# A nanobody against a YdhG-like domain protein from *Bacteroides*

## The target and its site

The target was a YdhG-like domain-containing protein from unclassified *Bacteroides*; the sequence used may be one domain of it. The binder was a nanobody. Every structure and every binding outcome described here was computed, and none was measured. Residues are numbered sequentially along each chain as shown.

Target sequence: MNDDPKVIEYINAAQSHQKEIMLTIRKMIFELVPDVGEAIKWGTPVYSRIKNICYMAAFKKHVTFAFYNGQMLKDPDGILEGTGKMMKHIKFKKIEDVDQEQIKKWILEGFYV

Starting nanobody sequence: EVQLVESGGGLVQPGGSLRLSCAASGFKLSDEHTSWVRQAPGKGLEWVSYISDNGTIINYADSVKGRFTISRDNSKNTLYLQMNSLRAEDTASYYCARILEDPPFVLVWGQGTLVTVSS

Structure prediction before any mutation:
Amino acid sequence: MNDDPKVIEYINAAQSHQKEIMLTIRKMIFELVPDVGEAIKWGTPVYSRIKNICYMAAFKKHVTFAFYNGQMLKDPDGILEGTGKMMKHIKFKKIEDVDQEQIKKWILEGFYV
Amino acid sequence: EVQLVESGGGLVQPGGSLRLSCAASGFKLSDEHTSWVRQAPGKGLEWVSYISDNGTIINYADSVKGRFTISRDNSKNTLYLQMNSLRAEDTASYYCARILEDPPFVLVWGQGTLVTVSS
């Protein structure tokens, strides 16, 4: 387990509903990618294998979960957002917004495909 | 028009203190994640400190933790970096940066403000 206590500090400083969202995402990442690297980079939690794969960030009204190489993710319904060609993200306002089956697929694609 | 203007740099002795300011216009600092970054002569950009849009999340690079303090005055729309116990390796141009949501982009406004730590 390659956890970083600075990431836990980040999550614990967020609003309570955002803490729940971020802990849920973090749990899915560690379940699917047991050797993942976890660190604070540019102020936010970043998850990596060899290179940076995804990050999450708490804003006032939502949590953003983003993939550095998001253009490679399968997204036929256009759910992922982003103005750049490579990086894509999704926003969560409440825990019910977290579609765990879809998010797990993107985590696997980001880290292993 | 979006602007970030850094000020407060200068020459300071090791162990000294300096306070940097970043005046923002065209957007509210309280709506954005913002950071201080620095670039030492001949080196790449180094992230220094971060403050979230609502101010509840603050973190620091290990190299400055315990010595530097980021803060914000929303009424003046100004970001600050209090730098204490300065060392020669803190010599750099310092920039405040607006953190874009997708992806984290560093926006460098103007020329930054130069901090030189030297005896």

The site combined helix residues (K6, Y10, A13), strand residues (among them T44, Y55, F59, H62, H89 and K91) and the loop residues W42, G43 and K60. It thus offered aromatic and nonpolar surface beside several positive charges. In the starting model, binder D31 formed a salt bridge with target K60, binder Y50 and I57 lay against target Y10, and CDR3 ran along the strands, where binder E101 paired with target K91. This design was the first reference.

## CDR3 along the strands

The first variant carried H33N in CDR1, T56N in CDR2, and E101T and V106M in CDR3. Together, these mutations were predicted to make the nanobody bind the target better, and the variant became the reference. N33 kept the contacts of H33, a hydrogen bond to the backbone of target A58 and packing on F59. T101 still packed on F59 but gave up E101's salt bridge with K91 and its hydrogen bonds to H62 and T64. M106 gained packing on W42, and N56 stayed at the margin, near A13 and Q15. Methionine's longer nonpolar side chain may have helped at W42, but the four effects cannot be separated.

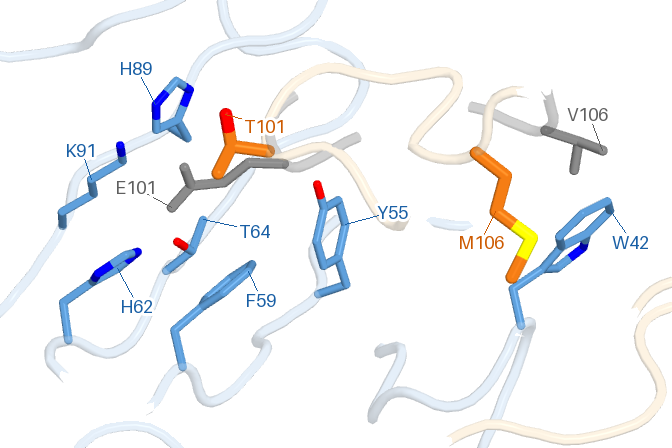
E101T and V106M near target residues W42, Y55, F59, H62, T64, H89 and K91, with the old side chains in gray, the new ones in orange and the target in blue. Dashes in these pictures mark polar contacts in a single prediction; the text goes by what most predictions agree on, which may be fewer bonds.

The next variant combined two CDR3 mutations, P103T and F105L. Set against the reference, it was predicted to bind tighter, and it was carried forward. P103 had packed on target M87, whereas T103 made only slight contact with T83. F105 had covered both W42 and Y55; L105 kept W42 alone. The direct contacts therefore shrank at both positions and do not explain the gain.

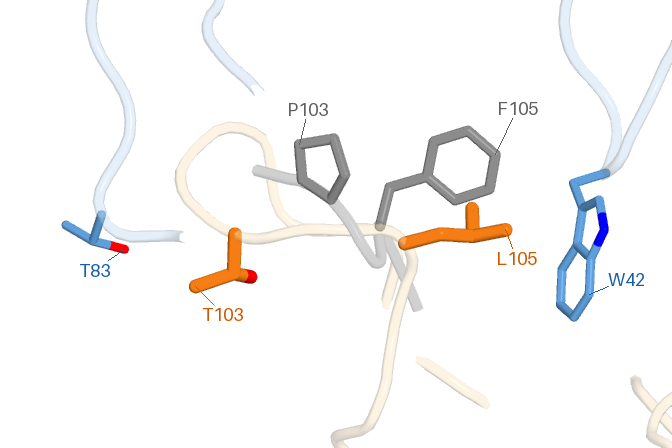
P103T and F105L near target residues W42 and T83, with the old binder laid onto the new pose.

S30T and S35I in CDR1, I57L in CDR2 and T101Y in CDR3 were then introduced together. With these in place, the reference was expected to remain much the better binder, and it was retained. The contacts gave little warning. T30 kept the backbone hydrogen bond to target K60, L57 still packed on Y10, A13 and A14, and I35 gained packing on W42. Y101 held F59 and added T64 and a backbone hydrogen bond to Y55. The one listed loss, a hydrogen bond from binder N54 to target Q15, seems too small to account for so large a drop.

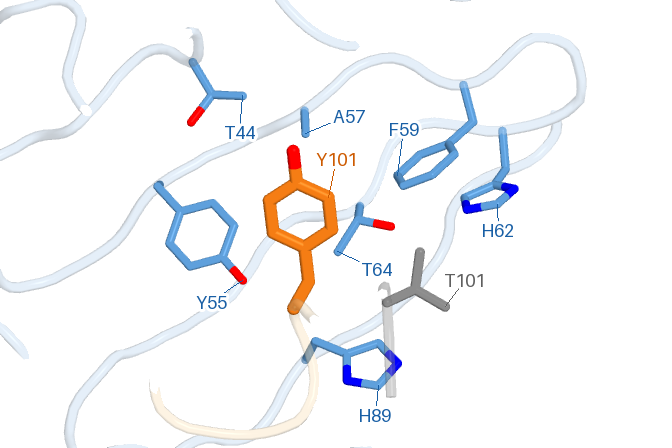
T101Y near target residues T44, Y55, A57, F59, H62, T64 and H89.

## The loop at G43 and the CDR1 edge

N59T, in CDR2, was tested alone. This mutation was predicted to make the nanobody bind the target worse, so the reference stood. N59 had both packed on target G43 and hydrogen-bonded to its backbone; T59 kept the bond but lost the packing. Binder W47 gained contact with I40, evidently without compensating. Threonine's shorter side chain probably covered the glycine less well.

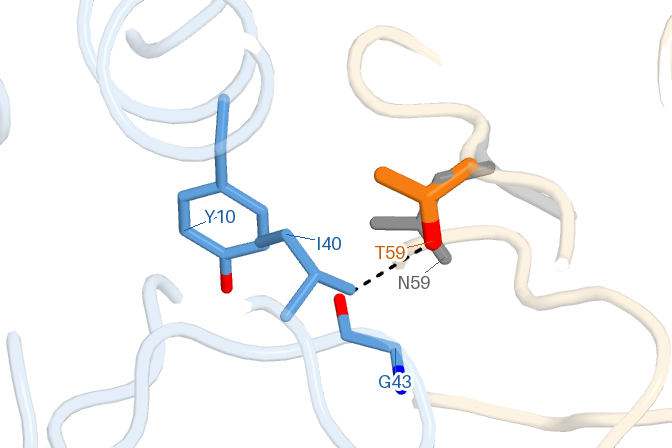
N59T near target residues Y10, I40 and G43.

L29F, in CDR1, was also a single mutation. Compared with the reference, the L29F variant was predicted to bind tighter, and it became the new reference. Neither L29 nor F29 had a steady contact with the target, so the benefit could not be traced to the interface. Any effect was presumably indirect, through the binder itself.

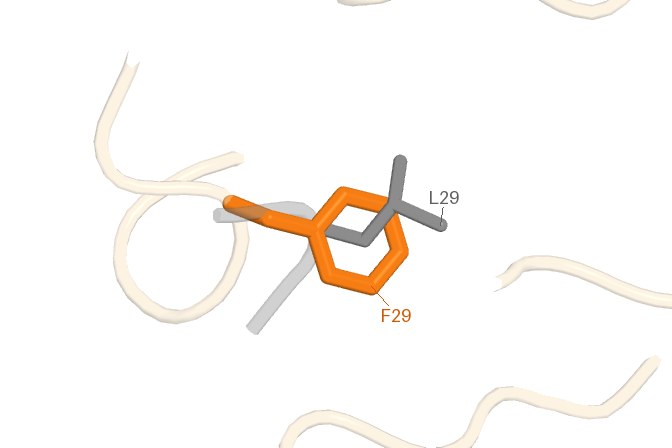
L29F, with no target residue close enough to be drawn.

S30E and N33W changed two CDR1 positions facing the strands and K60. With both made, the reference was expected to be the better binder by a wide margin, and it was kept. S30 had contributed a backbone hydrogen bond to target K60, and N33 had bonded to the backbone of A58 while packing on F59. The model could not place the variant reliably, so its new contacts are unknown. Glutamate's charge should have suited K60; the bulk of tryptophan in place of asparagine is the likelier difficulty, though the pair was not separated.

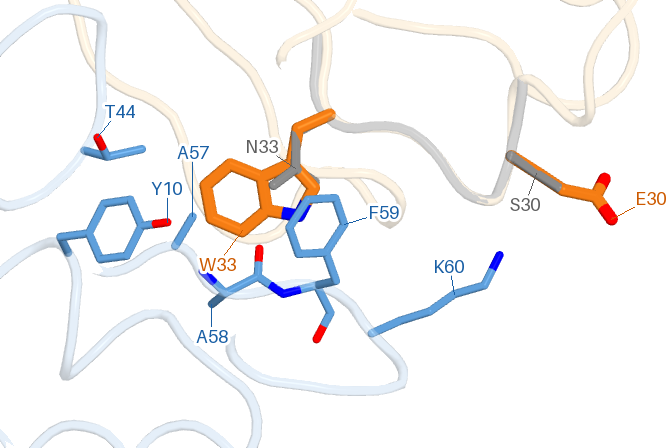
N33W and S30E near target residues Y10, T44, A57, A58, F59 and K60, with the variant laid onto the earlier design's pose.

The following variant joined K28T and S30D in CDR1 to L100D and P104A in CDR3. These four mutations were predicted to make the nanobody bind the target better, and all were carried forward. K28 had placed a positive charge close to target K61, and T28 removed it. D30 kept the backbone hydrogen bond of S30 to K60 and added a salt bridge. L100 had only grazed Y55, and D100 had no steady contact. A104 kept P104's packing on M87, added H89 and formed a backbone hydrogen bond to Y55. The better charge match around the lysines is a plausible contributor, but the individual shares are unknown.

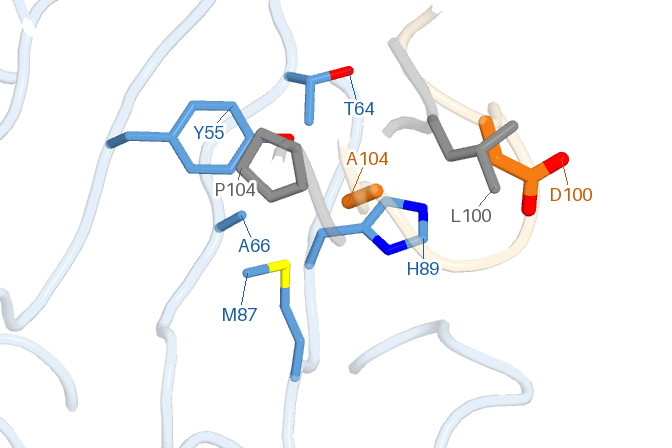
P104A and L100D near target residues Y55, T64, A66, M87 and H89, with the old binder laid onto the new pose.

## CDR2 against the Y10 helix

S35G in CDR1 was combined with Y50S, D53Y and N54F in CDR2. Against the reference, this variant was predicted to bind more weakly, and it was set aside. Y50 had hydrogen-bonded to target Y10 and packed on Y10, G43 and T44; S50 only skimmed W42 and G43. Y53 lost D53's packing on F59 and its bond to the K60 backbone, though it gained a hydrogen bond to Q15. F54 lost N54's contacts with Q15 and K60, G35 lost a slight touch on W42, and binder D30 no longer reached K60. Serine was probably too small to replace the tyrosine, one loss among several.

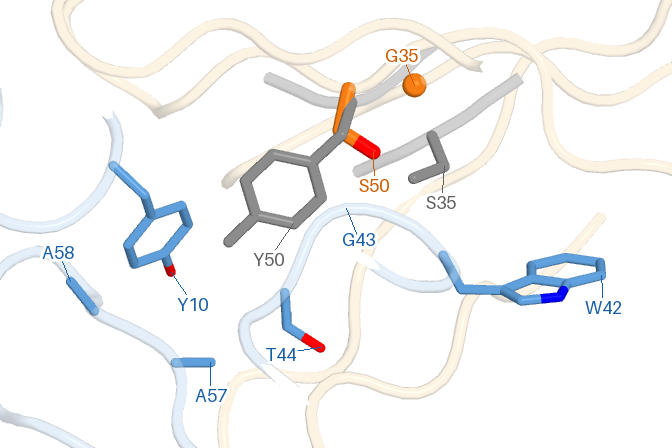
Y50S and S35G near target residues Y10, W42, G43, T44, A57 and A58.

Y50D and D53E in CDR2 were paired with I99L and T101D in CDR3. Were this variant adopted, the reference was predicted to be far the better binder, and it was retained. Y50 had held Y10, G43 and T44; D53 had held F59 and K60; I99 had packed on F59; and T101 had made backbone hydrogen bonds to H89 and K91. No reliable placement emerged for the variant. Aspartate lacks the aromatic ring that had covered Y10, which may be part of the reason.

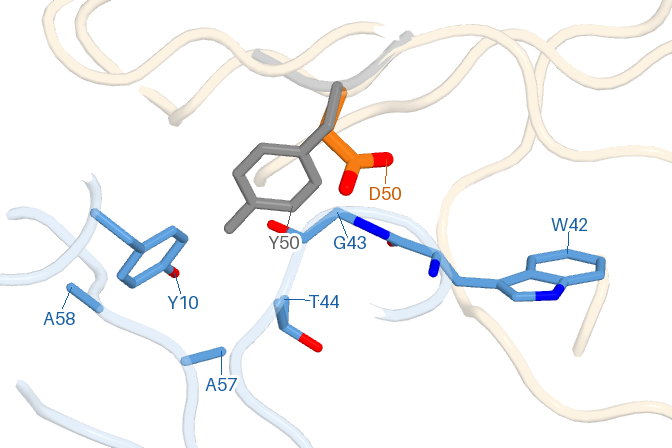
Y50D near target residues Y10, W42, G43, T44, A57 and A58, with the variant laid onto the earlier design's pose.

D31F, I57Y, I99L and L105I spanned all three CDRs. Together they were predicted to make the nanobody bind the target far worse, and the reference stood. D31 had formed a salt bridge with target K60, whereas F31 had no steady contact. Y57 still packed on Y10 and A13, exchanging A14 for E9, while L99 and I105 kept F59 and M87 respectively. The whole pose shifted, however, and binder Y50 lost its hydrogen bond to Y10. Phenylalanine cannot supply the charge that had faced K60, a likely but unisolated cost.

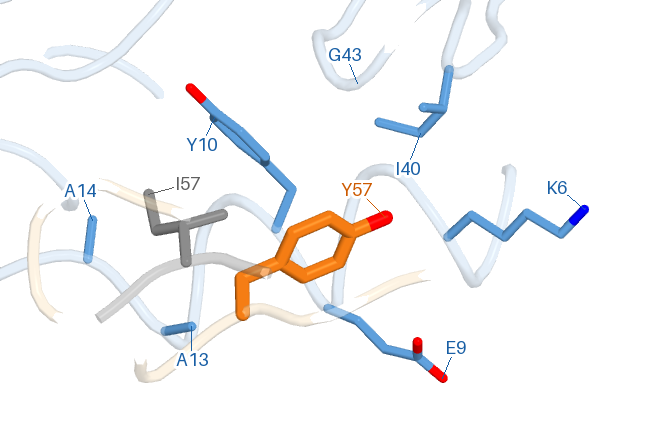
I57Y near target residues K6, E9, Y10, A13, A14, I40 and G43.

N33L in CDR1 and I57S in CDR2 were made together. Measured against the reference in the same predictions, the N33L/I57S variant came out as much the weaker binder and was not adopted. N33 had hydrogen-bonded to the backbone of target A58 and packed on F59, and I57 had packed on Y10, A13 and A14. The variant had no dependable pose. Leucine's side chain cannot form the hydrogen bond that asparagine made, and serine offers less nonpolar surface than isoleucine; either change could have contributed.

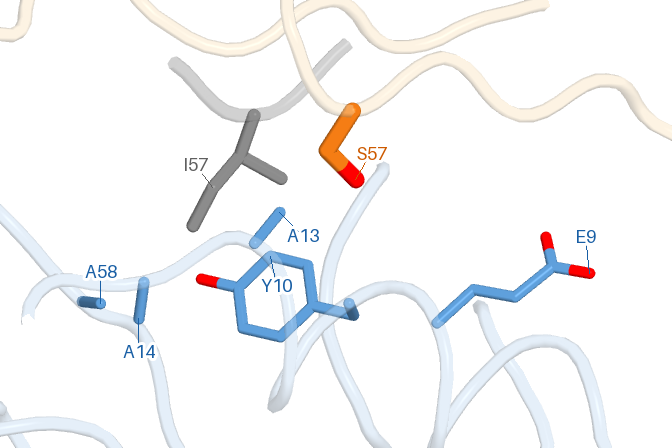
I57S near target residues E9, Y10, A13, A14 and A58.

D30N, Y50W, I57L and T103R came next as a set. With them in place, the reference was expected to remain the better binder by a large margin, and it was kept. D30 had held K60 through a salt bridge and a backbone hydrogen bond, Y50 had bonded to Y10 and packed on Y10, G43 and T44, I57 had covered Y10, A13 and A14, and T103 had packed on T83. The modelled placement was again unreliable. Asparagine carries no charge to pair with K60, which may have been one cost among four changes.

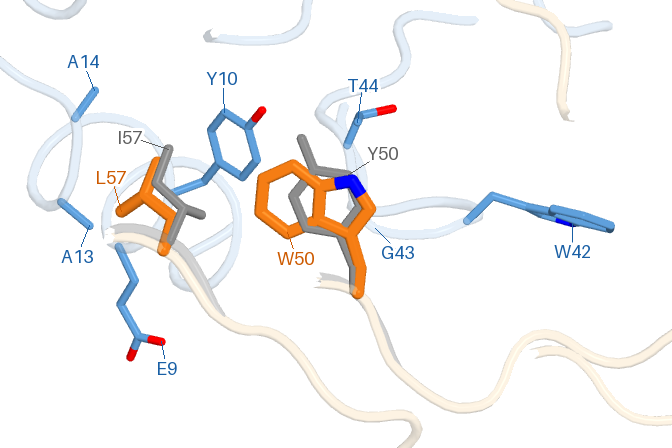
Y50W and I57L near target residues E9, Y10, A13, A14, W42, G43 and T44, with the variant laid onto the earlier design's pose.

## The base of CDR3

N54T in CDR2 was joined by L105V, M106P and L107S in CDR3. These mutations were predicted to make the nanobody bind the target no differently, and the reference was retained. T54 lost N54's hydrogen bond to target Q15 but kept K60. V105 still packed on M87 and P106 on W42, while position 107 touched nothing steadily before or after. Binder T101 and D102 exchanged some backbone hydrogen bonds for others. The preserved nonpolar contacts fit the unchanged outcome.

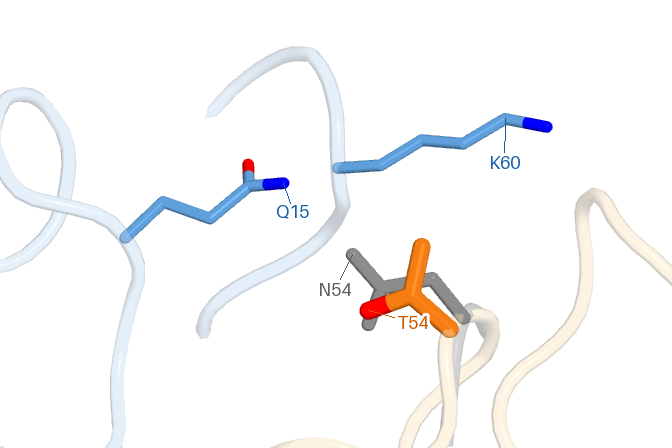
N54T near target residues Q15 and K60.

E32Y in CDR1 and L107D in CDR3 formed the next pair. Beside the reference, the E32Y/L107D variant was predicted to bind tighter, and it became the reference. E32 had barely met target F59, and Y32 had no steady contact; neither L107 nor D107 had one. Elsewhere, T101 gained packing on F59 and backbone hydrogen bonds to H62 and T64, but N54 lost its packing on K60. Similar T101 gains had accompanied the previous, unchanged outcome, so the contacts do not settle the cause.

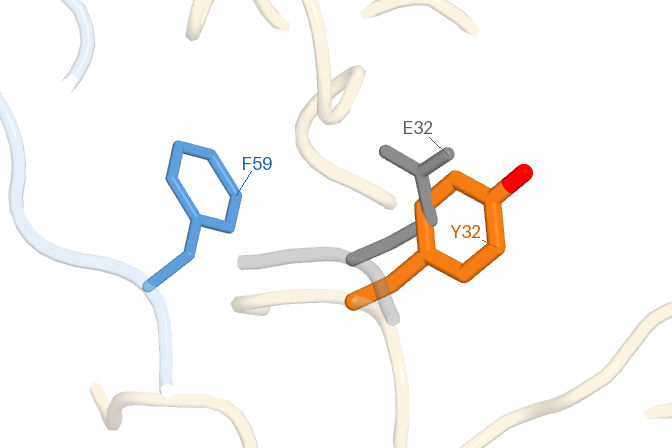
E32Y near target residue F59.

## The helix and the strands together

I57Q in CDR2 accompanied D102L, A104P and L105F in CDR3. Had this variant gone ahead, the reference was predicted to be far the better binder, so it stayed. I57 had packed on target Y10, A13 and A14. D102 had formed a salt bridge with K91, packed on H89 and made a backbone hydrogen bond to T64; A104 had packed on F59 and T64, and L105 on M87. The variant's pose could not be trusted. Leucine cannot replace aspartate's charge opposite K91, a probable but unisolated loss.

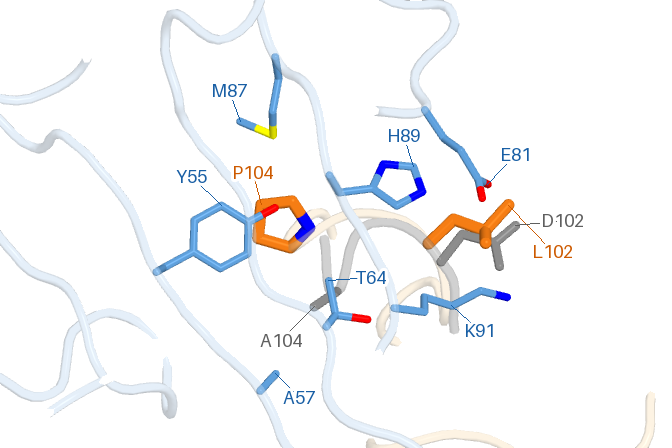
A104P and D102L near target residues Y55, A57, T64, E81, M87, H89 and K91, with the variant laid onto the earlier design's pose.

D31S, Y50N, I57P and T101E were likewise combined. They were predicted to make the nanobody bind the target far worse, and the reference was unchanged. S31 replaced D31's salt bridge to K60 with a slight touch on F59. N50 lost Y10 and T44, keeping G43 and gaining a hydrogen bond to the W42 backbone. P57 retained I57's contacts and added A58, and E101 matched those of T101. The lost charge at 31 and lost aromatic ring at 50 are the clearest candidates.

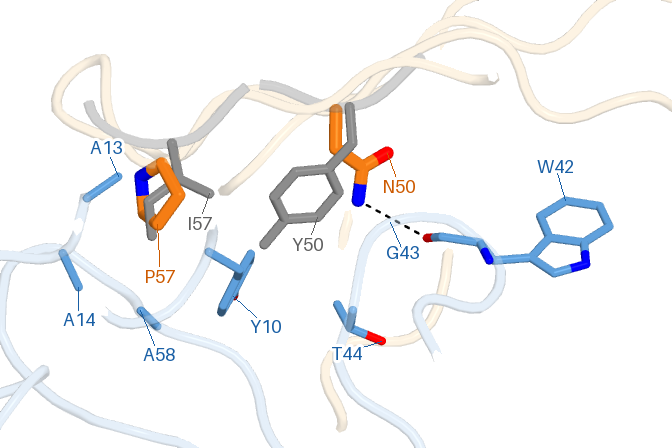
Y50N and I57P near target residues Y10, A13, A14, W42, G43, T44 and A58.

## The best design

The E32Y/L107D variant remained the overall best and was predicted to bind far better than the starting nanobody.

Final nanobody sequence: EVQLVESGGGLVQPGGSLRLSCAASGFTFDDYNTSWVRQAPGKGLEWVSYISDNGNIINYADSVKGRFTISRDNSKNTLYLQMNSLRAEDTASYYCARIDTDTALMDVWGQGTLVTVSS

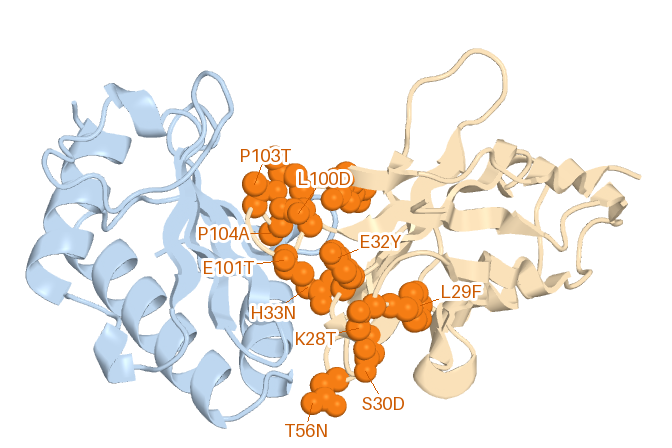
The whole final complex, with the target in pale blue, the binder in pale orange and the side chains that differ from the start as orange spheres.

## What this site asks of a binder

The predictions favored negative charge opposite the target's lysines: D30 and D31 at K60, and D102 at K91. Every variant that removed one of these charges fared far worse, though always with other changes. Charge was not a universal remedy, since E101 gave way to threonine in a better variant, and tyrosine, aspartate and glutamate there all appeared in far worse ones.

Y50 was favored as the aromatic, hydrogen-bonding partner of target Y10; serine, aspartate, tryptophan and asparagine all accompanied losses. Isoleucine was favored at 57, but leucine, tyrosine and proline kept most of its contacts in failing combinations, so contact alone does not explain that preference. At 33, asparagine suited the A58 backbone and F59, whereas tryptophan and leucine came with large losses.

The evidence was cleanest for two single mutations: N59 was favored over threonine at G43, and F29 over leucine, without a visible contact. Along CDR3, small A104 and nonpolar residues at 105 and 106 suited the surface around M87 and W42, with some latitude in the nonpolar side chain. The predictions thus advise against discarding the acidic residues facing K60 and K91, shrinking or replacing Y50, or placing bulky or purely nonpolar side chains at 33.